# Stepwise mutation of a minibinder against a Deinococci anti-sigma factor antagonist

The target is an anti-sigma factor antagonist from Deinococci, or possibly one domain of it.

Target sequence: MIEWTQPTPGVAHFTITGRLDAHEAPKLRESFERAREAGASRFEVAMDRVDFMDSSGLAAVVSGLKASRLEGGELIIVSPSPMVRKVLELTLLDQVIPIANAASSGEGSS

Starting binder sequence: SFYGFSKEDQLIMLLYLILFELAQINGYSKKSLKKLYNKYKDNLDEFGVDVDKFIKLIKYYRKDDGKELRKAYKKFIEKLKQ

Predicted complex (target, then binder):
Amino acid sequence: MIEWTQPTPGVAHFTITGRLDAHEAPKLRESFERAREAGASRFEVAMDRVDFMDSSGLAAVVSGLKASRLEGGELIIVSPSPMVRKVLELTLLDQVIPIANAASSGEGSS
Amino acid sequence: SFYGFSKEDQLIMLLYLILFELAQINGYSKKSLKKLYNKYKDNLDEFGVDVDKFIKLIKYYRKDDGKELRKAYKKFIEKLKQ
């Protein structure tokens, strides 16, 4: 399941729950494009409830990273689940995608 | 996407994940390979990779301890750092 909101101008917040695979990846890409069309350039992607992610899902996240950077913004993964964190480390994407932890104090809603 | 998200790049990412998982379980047995094939079957089907082709790809990239695959994947990662 993929939902998104625009909590402040220029910022889109995405929540991904469950599987991020070849079935869900097109939906995520579409959500990024909708948010970009709505004027967002900073994408905050909450992945604390993602329990499966494959290369299709990864490619969708990377496409969002590229889209946000083309607009002068950034894509940040917020509170990745242990499975997502492991995949990001295995793929070296933790070296290119900023990771934030919204589960601790002081960050606000995720 | 125009930033190297070809079907080829996506398969390289998947195989990179699979080889790392195989190394963690210390197993290239037929049982381990079939278990991993079944885990990733839907993704592999997207690329036309059945169980026989999957085993051939793993054996091919395993020959040099994954060096060729890591090199290809690092080129992709470097494109993303730009």

Nothing here is measured in a laboratory: every structure and every outcome is a computational prediction.

## 1. Gln10Asn and Tyr73Leu

Gln10Asn and Tyr73Leu may render the binder less potent than the starting design, which remains the baseline. The mutations shorten an amide side chain in helix 1 and remove an aromatic ring from helix 4. Neither design is placed reliably on the target, so contacts cannot explain the decline.

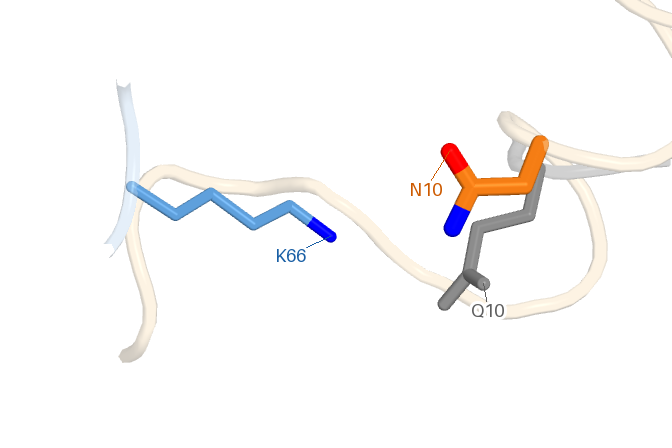
Gln10Asn near target Lys66, with the binders overlaid, the old side chain gray, the new one orange and the target blue. In every panel, a dashed line is a polar contact in that particular model; the text counts only contacts that most of the models share.

## 2. Leu14Val and Leu17Phe

Against the baseline, the computed effect of Leu14Val and Leu17Phe in helix 1 is essentially flat. The new Phe17 rests against target Ser55 and Leu58, while Val14 finds no lasting partner. The baseline offers no dependable contacts for comparison, and it is retained.

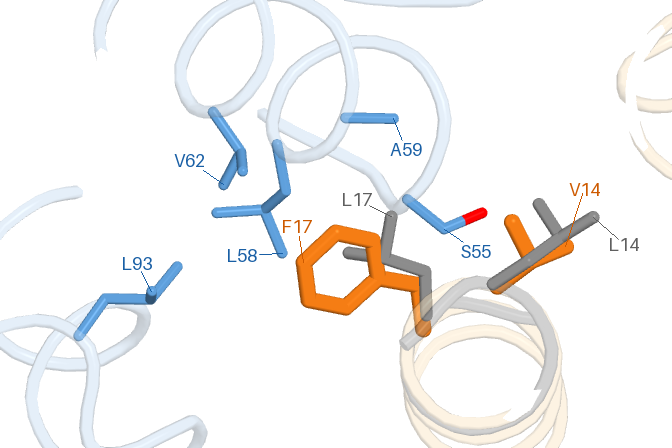
Leu17Phe and Leu14Val, overlaid beside target Ser55, Leu58, Ala59, Val62 and Leu93.

## 3. Phe5His and Ile77Leu

With Phe5His and Ile77Leu, predicted binding weakens, and both are discarded. The first makes a ring in the N-terminal loop more polar, and the second moves a side-chain branch in helix 4. The binding geometry is uncertain before and after, leaving the cause open.

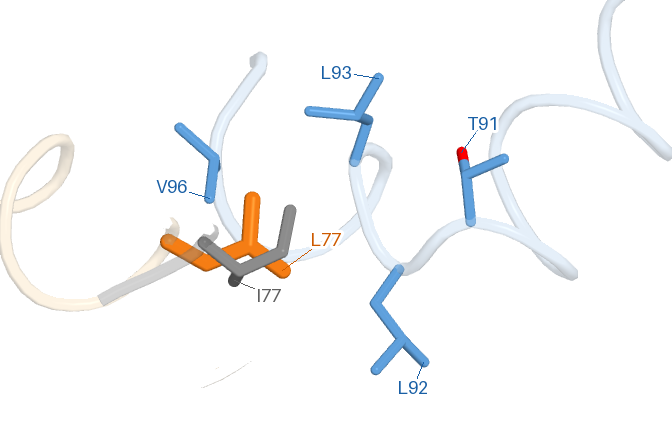
Ile77Leu with target Thr91, Leu92, Leu93 and Val96.

## 4. Tyr16Thr and Phe47Leu

If the binder undergoes Tyr16Thr and Phe47Leu, its complex is expected to form less readily, so the baseline stands. Helices 1 and 2 each lose an aromatic ring, but without a trustworthy arrangement of the two proteins, no particular contact can be blamed.

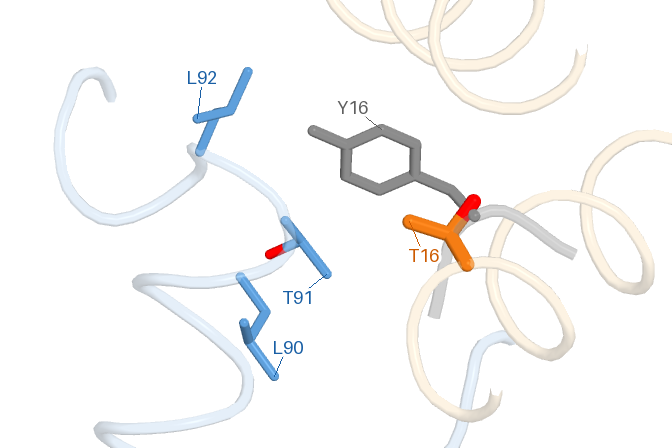
Tyr16Thr with target Leu90, Thr91 and Leu92.

## 5. Leu14Phe and Phe47Ile

Once Leu14Phe and Phe47Ile are made, the modelled interaction is strengthened, and this variant becomes the baseline. The binder now has a defined position, with Phe14 in helix 1 lying against target Ser55 and Ala59. Such small residues plausibly leave room for a broad ring. Ile47 in helix 2 makes no persistent contact, although it could contribute through the binder's fold.

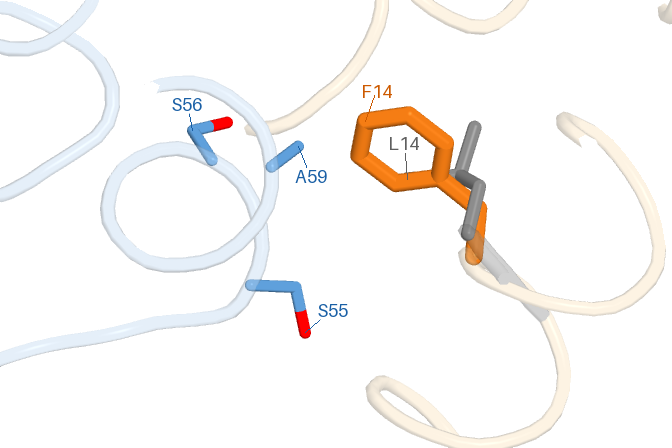
Leu14Phe, overlaid beside target Ser55, Ser56 and Ala59.

## 6. Gly4Asp and Tyr16Ile

Gly4Asp and Tyr16Ile may leave the binder less potent than the baseline, and neither is kept. In the binder's loop, Gly4 grazes target Lys66, whereas Asp4 forms no stable contact despite its complementary charge. Tyr16 brushes target Leu90 and Thr91, but Ile16 reaches only Thr91. Either the lost flexibility of glycine or the shorter reach of isoleucine could be responsible.

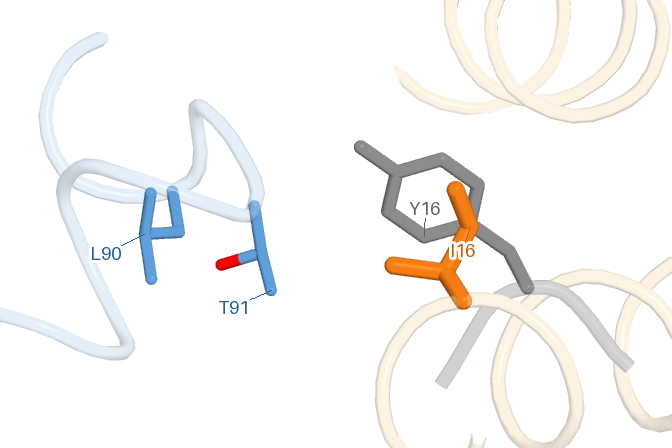
Tyr16Ile with target Leu90 and Thr91.

## 7. Lys74Glu and Ile77Lys

For Lys74Glu and Ile77Lys, the computed outcome is strongly negative, and the baseline is unchanged. In helix 4, Lys74 only skims target Leu92, while Ile77 nestles against Leu92 and Leu93. The variant can no longer be positioned with confidence. Placing a charge against two leucines is the likelier cause, though the charge reversal at position 74 may add to it.

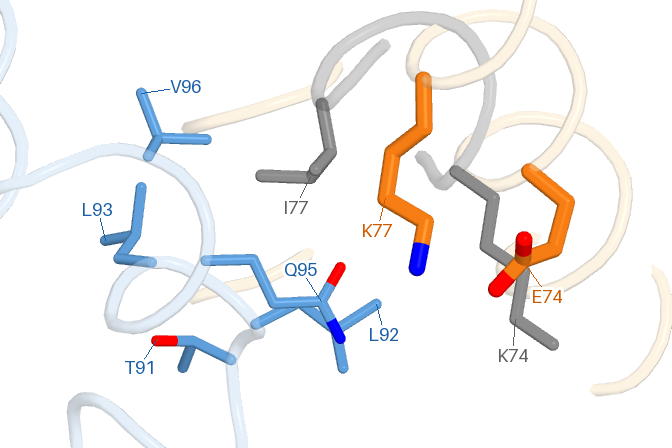
Ile77Lys and Lys74Glu, overlaid on the earlier complex beside target Thr91, Leu92, Leu93, Gln95 and Val96.

## 8. Phe2Asn, Phe20Gly and Asn43Thr

With Phe2Asn, Phe20Gly and Asn43Thr, predicted binding improves, and all three enter the baseline. In helix 2, Asn43 hydrogen-bonds to target Ser56, whereas the hydroxyl-bearing Thr43 bonds to Asp54. The other mutations give up packing: Phe2 lies on target Ser63, but Asn2 merely grazes it and Arg29, and Gly20 loses the contact of Phe20 with target Leu90.

Elsewhere, binder Phe5 moves from target Lys66 to Ala59, Gln10 also reaches Ala59, and Met13 meets Leu58, while binder Tyr40 leaves Asp54 and Ser55. The gain may reflect this broader reseating and cannot be assigned to one mutation.

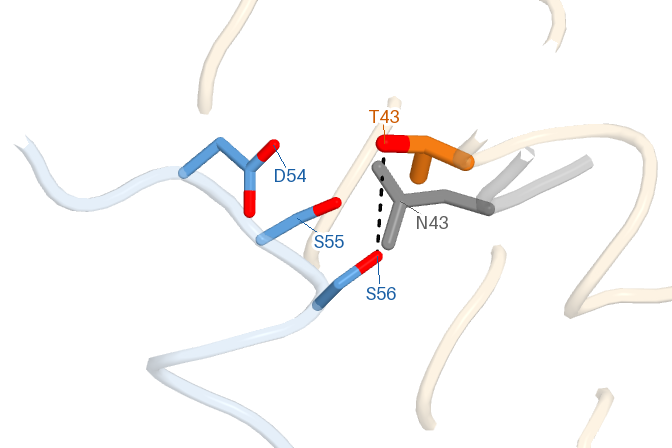
Asn43Thr, overlaid beside target Asp54, Ser55 and Ser56.

## 9. Thr43Asn and Tyr73Thr

If the binder undergoes Thr43Asn and Tyr73Thr, the complex is predicted to form far less readily, and both are rejected. In the baseline, Thr43 bonds to target Asp54, and Tyr73 both lies against target Thr91 and hydrogen-bonds to its backbone. The variant has no reliable placement. Since earlier baselines hold a position with Asn43, suspicion falls more on Thr73, which is probably too short to replace tyrosine.

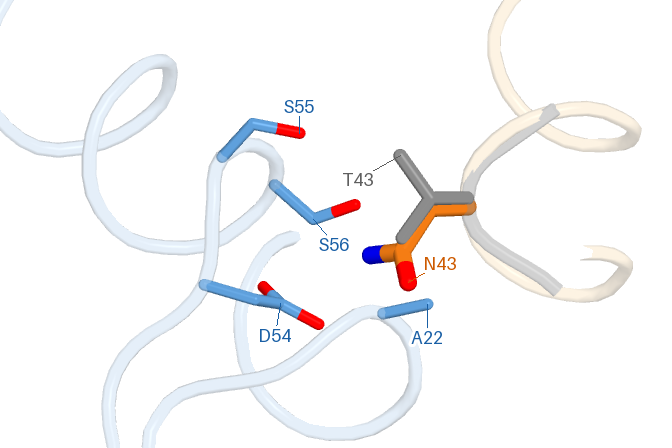
Thr43Asn, overlaid on the earlier complex beside target Ala22, Asp54, Ser55 and Ser56.

## 10. Phe5Leu and Met13Leu

Once Phe5Leu and Met13Leu are made, the predicted interaction is stronger, giving a new baseline. Leu5 keeps the contacts of phenylalanine with target Ala59 and Val62 and adds a hydrogen bond from its backbone to Ser63. Leu13 in helix 1 covers target Leu58 and Ala59 as methionine does, while binder Gln10 loses touch with Ala59. Compact aliphatic side chains appear to suit this hydrophobic patch, although the two effects are not separated.

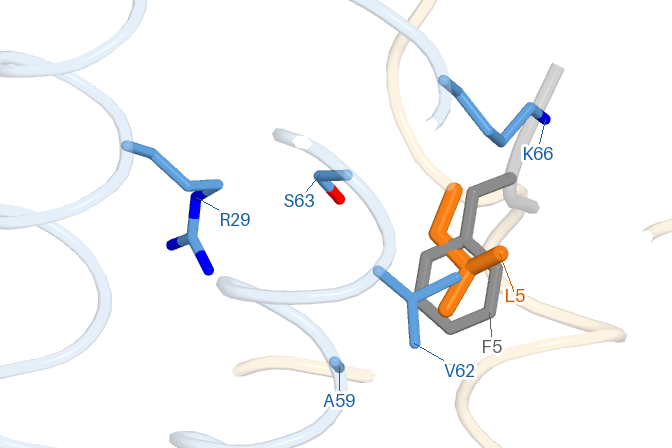
Phe5Leu with target Arg29, Ala59, Val62, Ser63 and Lys66.

## 11. Tyr16Thr and Glu46Asp

Tyr16Thr and Glu46Asp may render the binder much less potent, so the baseline is retained. Tyr16 leans on target Thr91, and Glu46 in helix 2 forms a salt bridge with target Arg29 and a hydrogen bond to Ser56. Neither shorter replacement keeps a consistent contact. Aspartate preserves the charge, which suggests that reach matters at position 46.

Binder Tyr3 also shifts from target Leu70 to Ser63, and hydrogen bonds disappear from the Gly4 backbone to target Lys66 and from Thr43 to target Ser56.

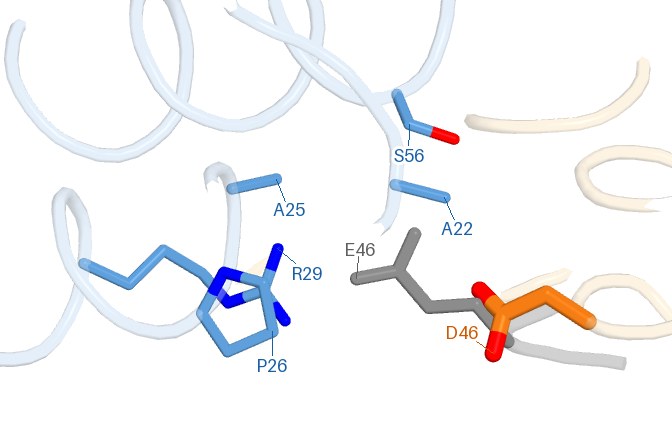
Glu46Asp with target Ala22, Ala25, Pro26, Arg29 and Ser56.

## 12. Leu44Ser and Val51Lys

Computed against the baseline, Leu44Ser and Val51Lys are positive for binding, and both are carried forward. These positions, in helices 2 and 3, have no sustained target contact before or after, so any effect is presumably indirect. Helix 1 engages more fully, with Leu13 adding target Ser55 and Thr91 and Leu17 adding Asp54. The gain comes despite losing the Gly4 bond to target Lys66 and the Glu46 salt bridge to target Arg29, so neither seems essential.

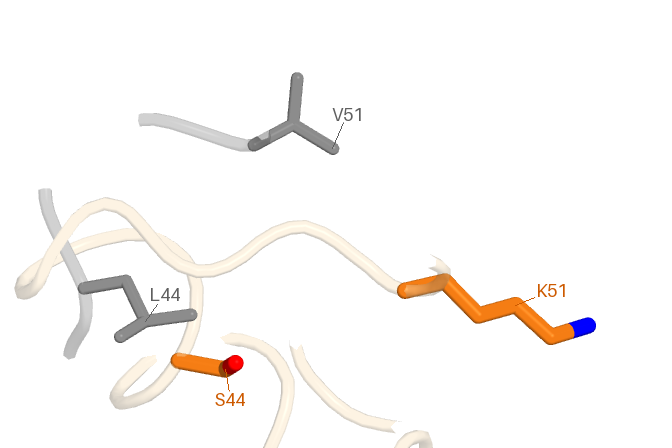
Leu44Ser and Val51Lys, with no target residue near enough to draw.

## 13. Gln10Glu and Lys30Glu

With Gln10Glu and Lys30Glu, predicted binding holds steady, and the baseline stays in place. Neither position, in helices 1 and 2 respectively, engages the target in either design, which probably explains why the added negative charge is tolerated.

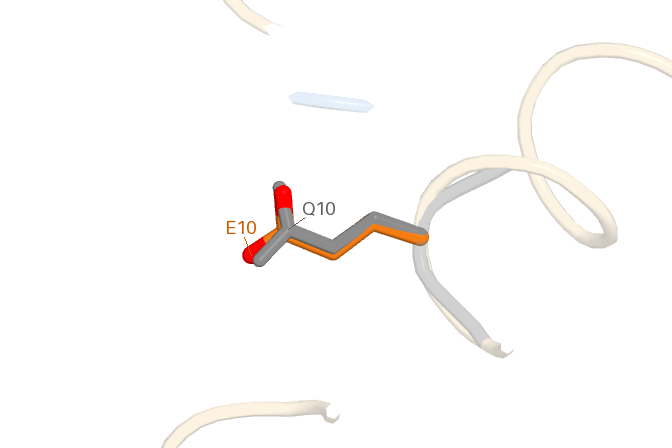
Gln10Glu, with no target residue near enough to draw.

## 14. Gln24Glu, Lys39Phe and Lys53Glu

If the binder undergoes Gln24Glu, Lys39Phe and Lys53Glu, the modelled complex forms far less readily, and none is adopted. Gln24 in helix 1 hydrogen-bonds to target Lys86 and rests on Leu90, whereas Glu24 scarcely reaches Lys86 and forms no salt bridge. Position 39 in helix 2 contacts target Phe52 with either side chain, and position 53 in helix 3 stays off the interface.

Binder Leu13 loses target Thr91, and Leu17 loses Asp54 and Leu90. This loosening of helix 1 may outweigh the restored salt bridge between Glu46 and target Arg29.

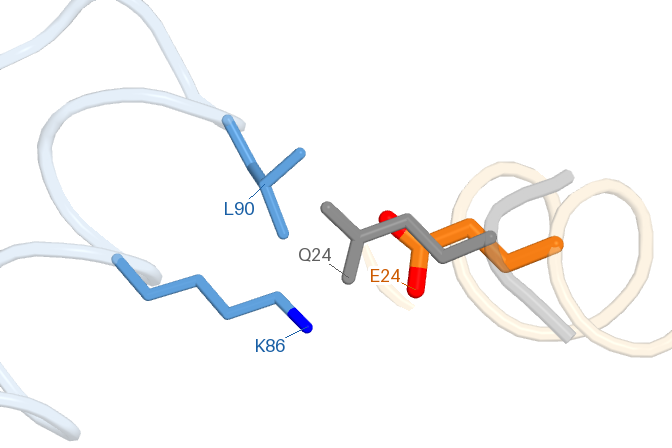
Gln24Glu with target Lys86 and Leu90.

## 15. Glu46Asp and Tyr73Asn

Once Glu46Asp and Tyr73Asn are made, the predicted interaction is severely undermined, and the baseline stands. Asp46 again fails to keep the hydrogen bond to target Ser56. Asn73 retains the bond to the backbone of target Thr91 but loses the ring's packing against Thr91 and Leu92, and a new contact from binder Thr43 to target Asp54 does not compensate. The hydrogen bond alone may be insufficient at position 73, although Asp46 could account for much of the loss.

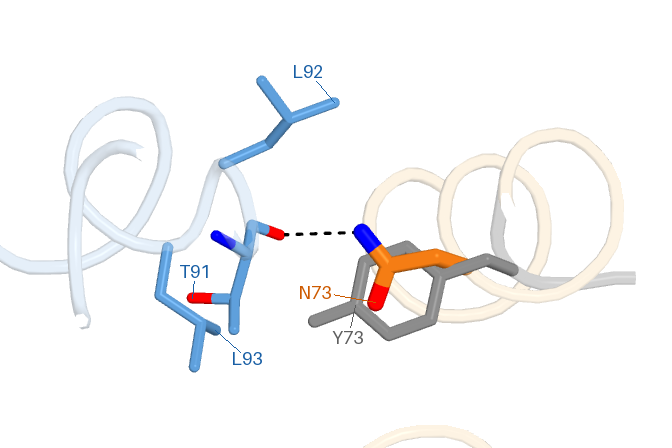
Tyr73Asn with target Thr91, Leu92 and Leu93.

## 16. Leu13Ile and Thr43Asp

Leu13Ile and Thr43Asp may leave the binder about as potent as the baseline, which is kept. Ile13 retains target Ser55 and Leu58 but loses Ala59 and Thr91. Where Thr43 bonds to target Asp54 and Ser56, Asp43 bonds to the side chains and backbones of Ser55 and Ser56, while sitting close to the like charge of Asp54. Binder Gln10 gains contacts with target Ser55, Ser56 and Ala59, and Glu46 loses its bond to Ser56. These gains and losses plausibly cancel.

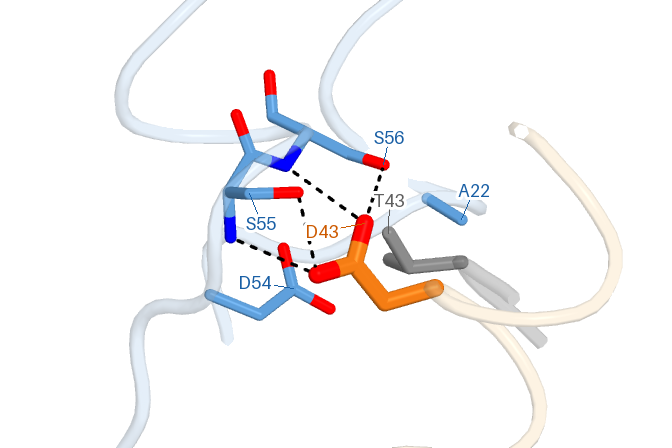
Thr43Asp with target Ala22, Asp54, Ser55 and Ser56.

## 17. Leu13Phe and Glu21His

The computed outcome of Leu13Phe and Glu21His is sharply negative for binding, and both are dropped. Phe13 keeps target Ser55 and Ala59 but exchanges Leu58 and Thr91 for Val62 and Leu93, while position 21 remains out of contact. Binder Phe14 loses target Ser55, and Leu17 and Gln24 both lose Leu90. The larger ring may displace helix 1, a cost not recovered by new contacts from binder Tyr16 to the Leu90 backbone and from Lys74 to target Leu92.

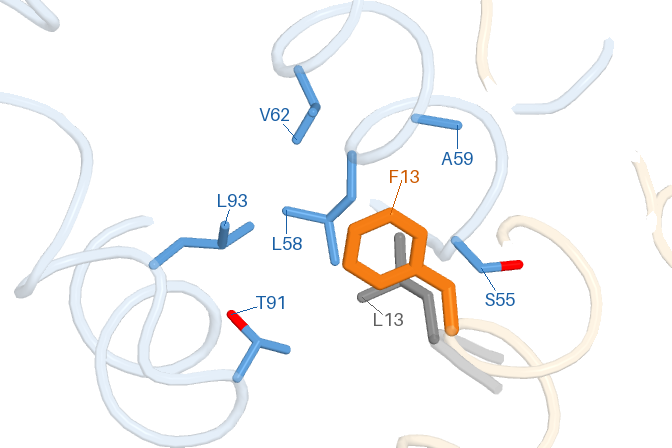
Leu13Phe with target Ser55, Leu58, Ala59, Val62, Thr91 and Leu93.

## 18. Tyr40Val and Asp42Glu

With Tyr40Val and Asp42Glu, predicted binding weakens greatly, and the baseline is retained. In helix 2, Tyr40 lies against target Phe52 and Asp54, and Asp42 touches and hydrogen-bonds to target His23. The variant has no dependable binding geometry. Valine may be too small to cover Phe52, or glutamate too long for the histidine bond.

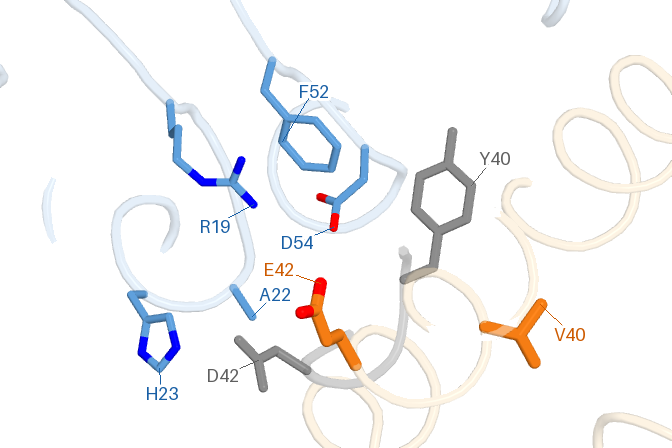
Asp42Glu and Tyr40Val, overlaid on the earlier complex beside target Arg19, Ala22, His23, Phe52 and Asp54.

## The final design and what the target favors

The best design is the baseline established in step 12. It has a confidently modelled interface and is predicted to bind far better than the starting design, from which it differs by Phe2Asn, Phe5Leu, Met13Leu, Leu14Phe, Phe20Gly, Asn43Thr, Leu44Ser, Phe47Ile and Val51Lys.

Final binder sequence: SNYGLSKEDQLILFLYLILGELAQINGYSKKSLKKLYNKYKDTSDEIGVDKDKFIKLIKYYRKDDGKELRKAYKKFIEKLKQ

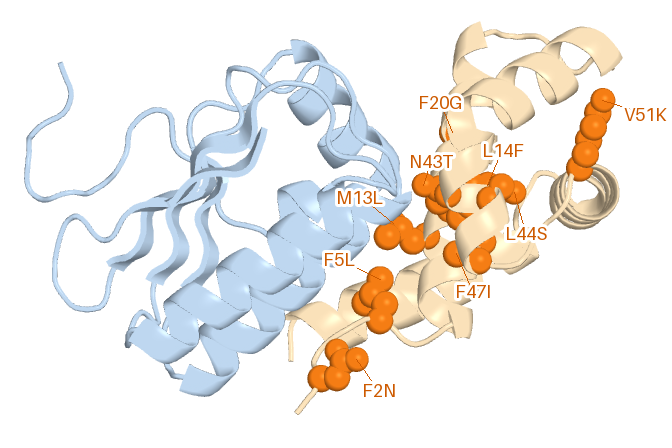
The final complex, with the target pale blue, the binder pale orange and the side chains that differ from the start as orange spheres.

Because every step combines mutations, preferences at single positions are inferences. The predictions favor hydrophobic coverage of the target surface around Leu58, Ala59, Val62 and Leu90 to Val96. The binder supplies leucines at positions 5, 13 and 17, with Phe14 over target Ser55 and Tyr16 against Thr91. In helix 4, Tyr73 combines ring packing with a bond to the Thr91 backbone, Ile77 covers target Leu92 and Val96, and Leu80 covers Val62 and Val96.

The polar contacts appear to need side chains of the right length. The predictions favor binder Gln24 for target Lys86, Asp42 for His23, Thr43 for Asp54 and Ser56, and Glu46 for Ser56, alongside the ring of binder Tyr40 on target Phe52. Aspartate at position 43 and isoleucine at 13 are tolerated together.

The predictions disfavor variants with smaller side chains at binder positions 16, 40, 46 or 73, a ring at 13, or a charge at 77. They also caution against assuming that an opposite charge will help, since acids introduced near target Lys66 and Lys86 form no salt bridge.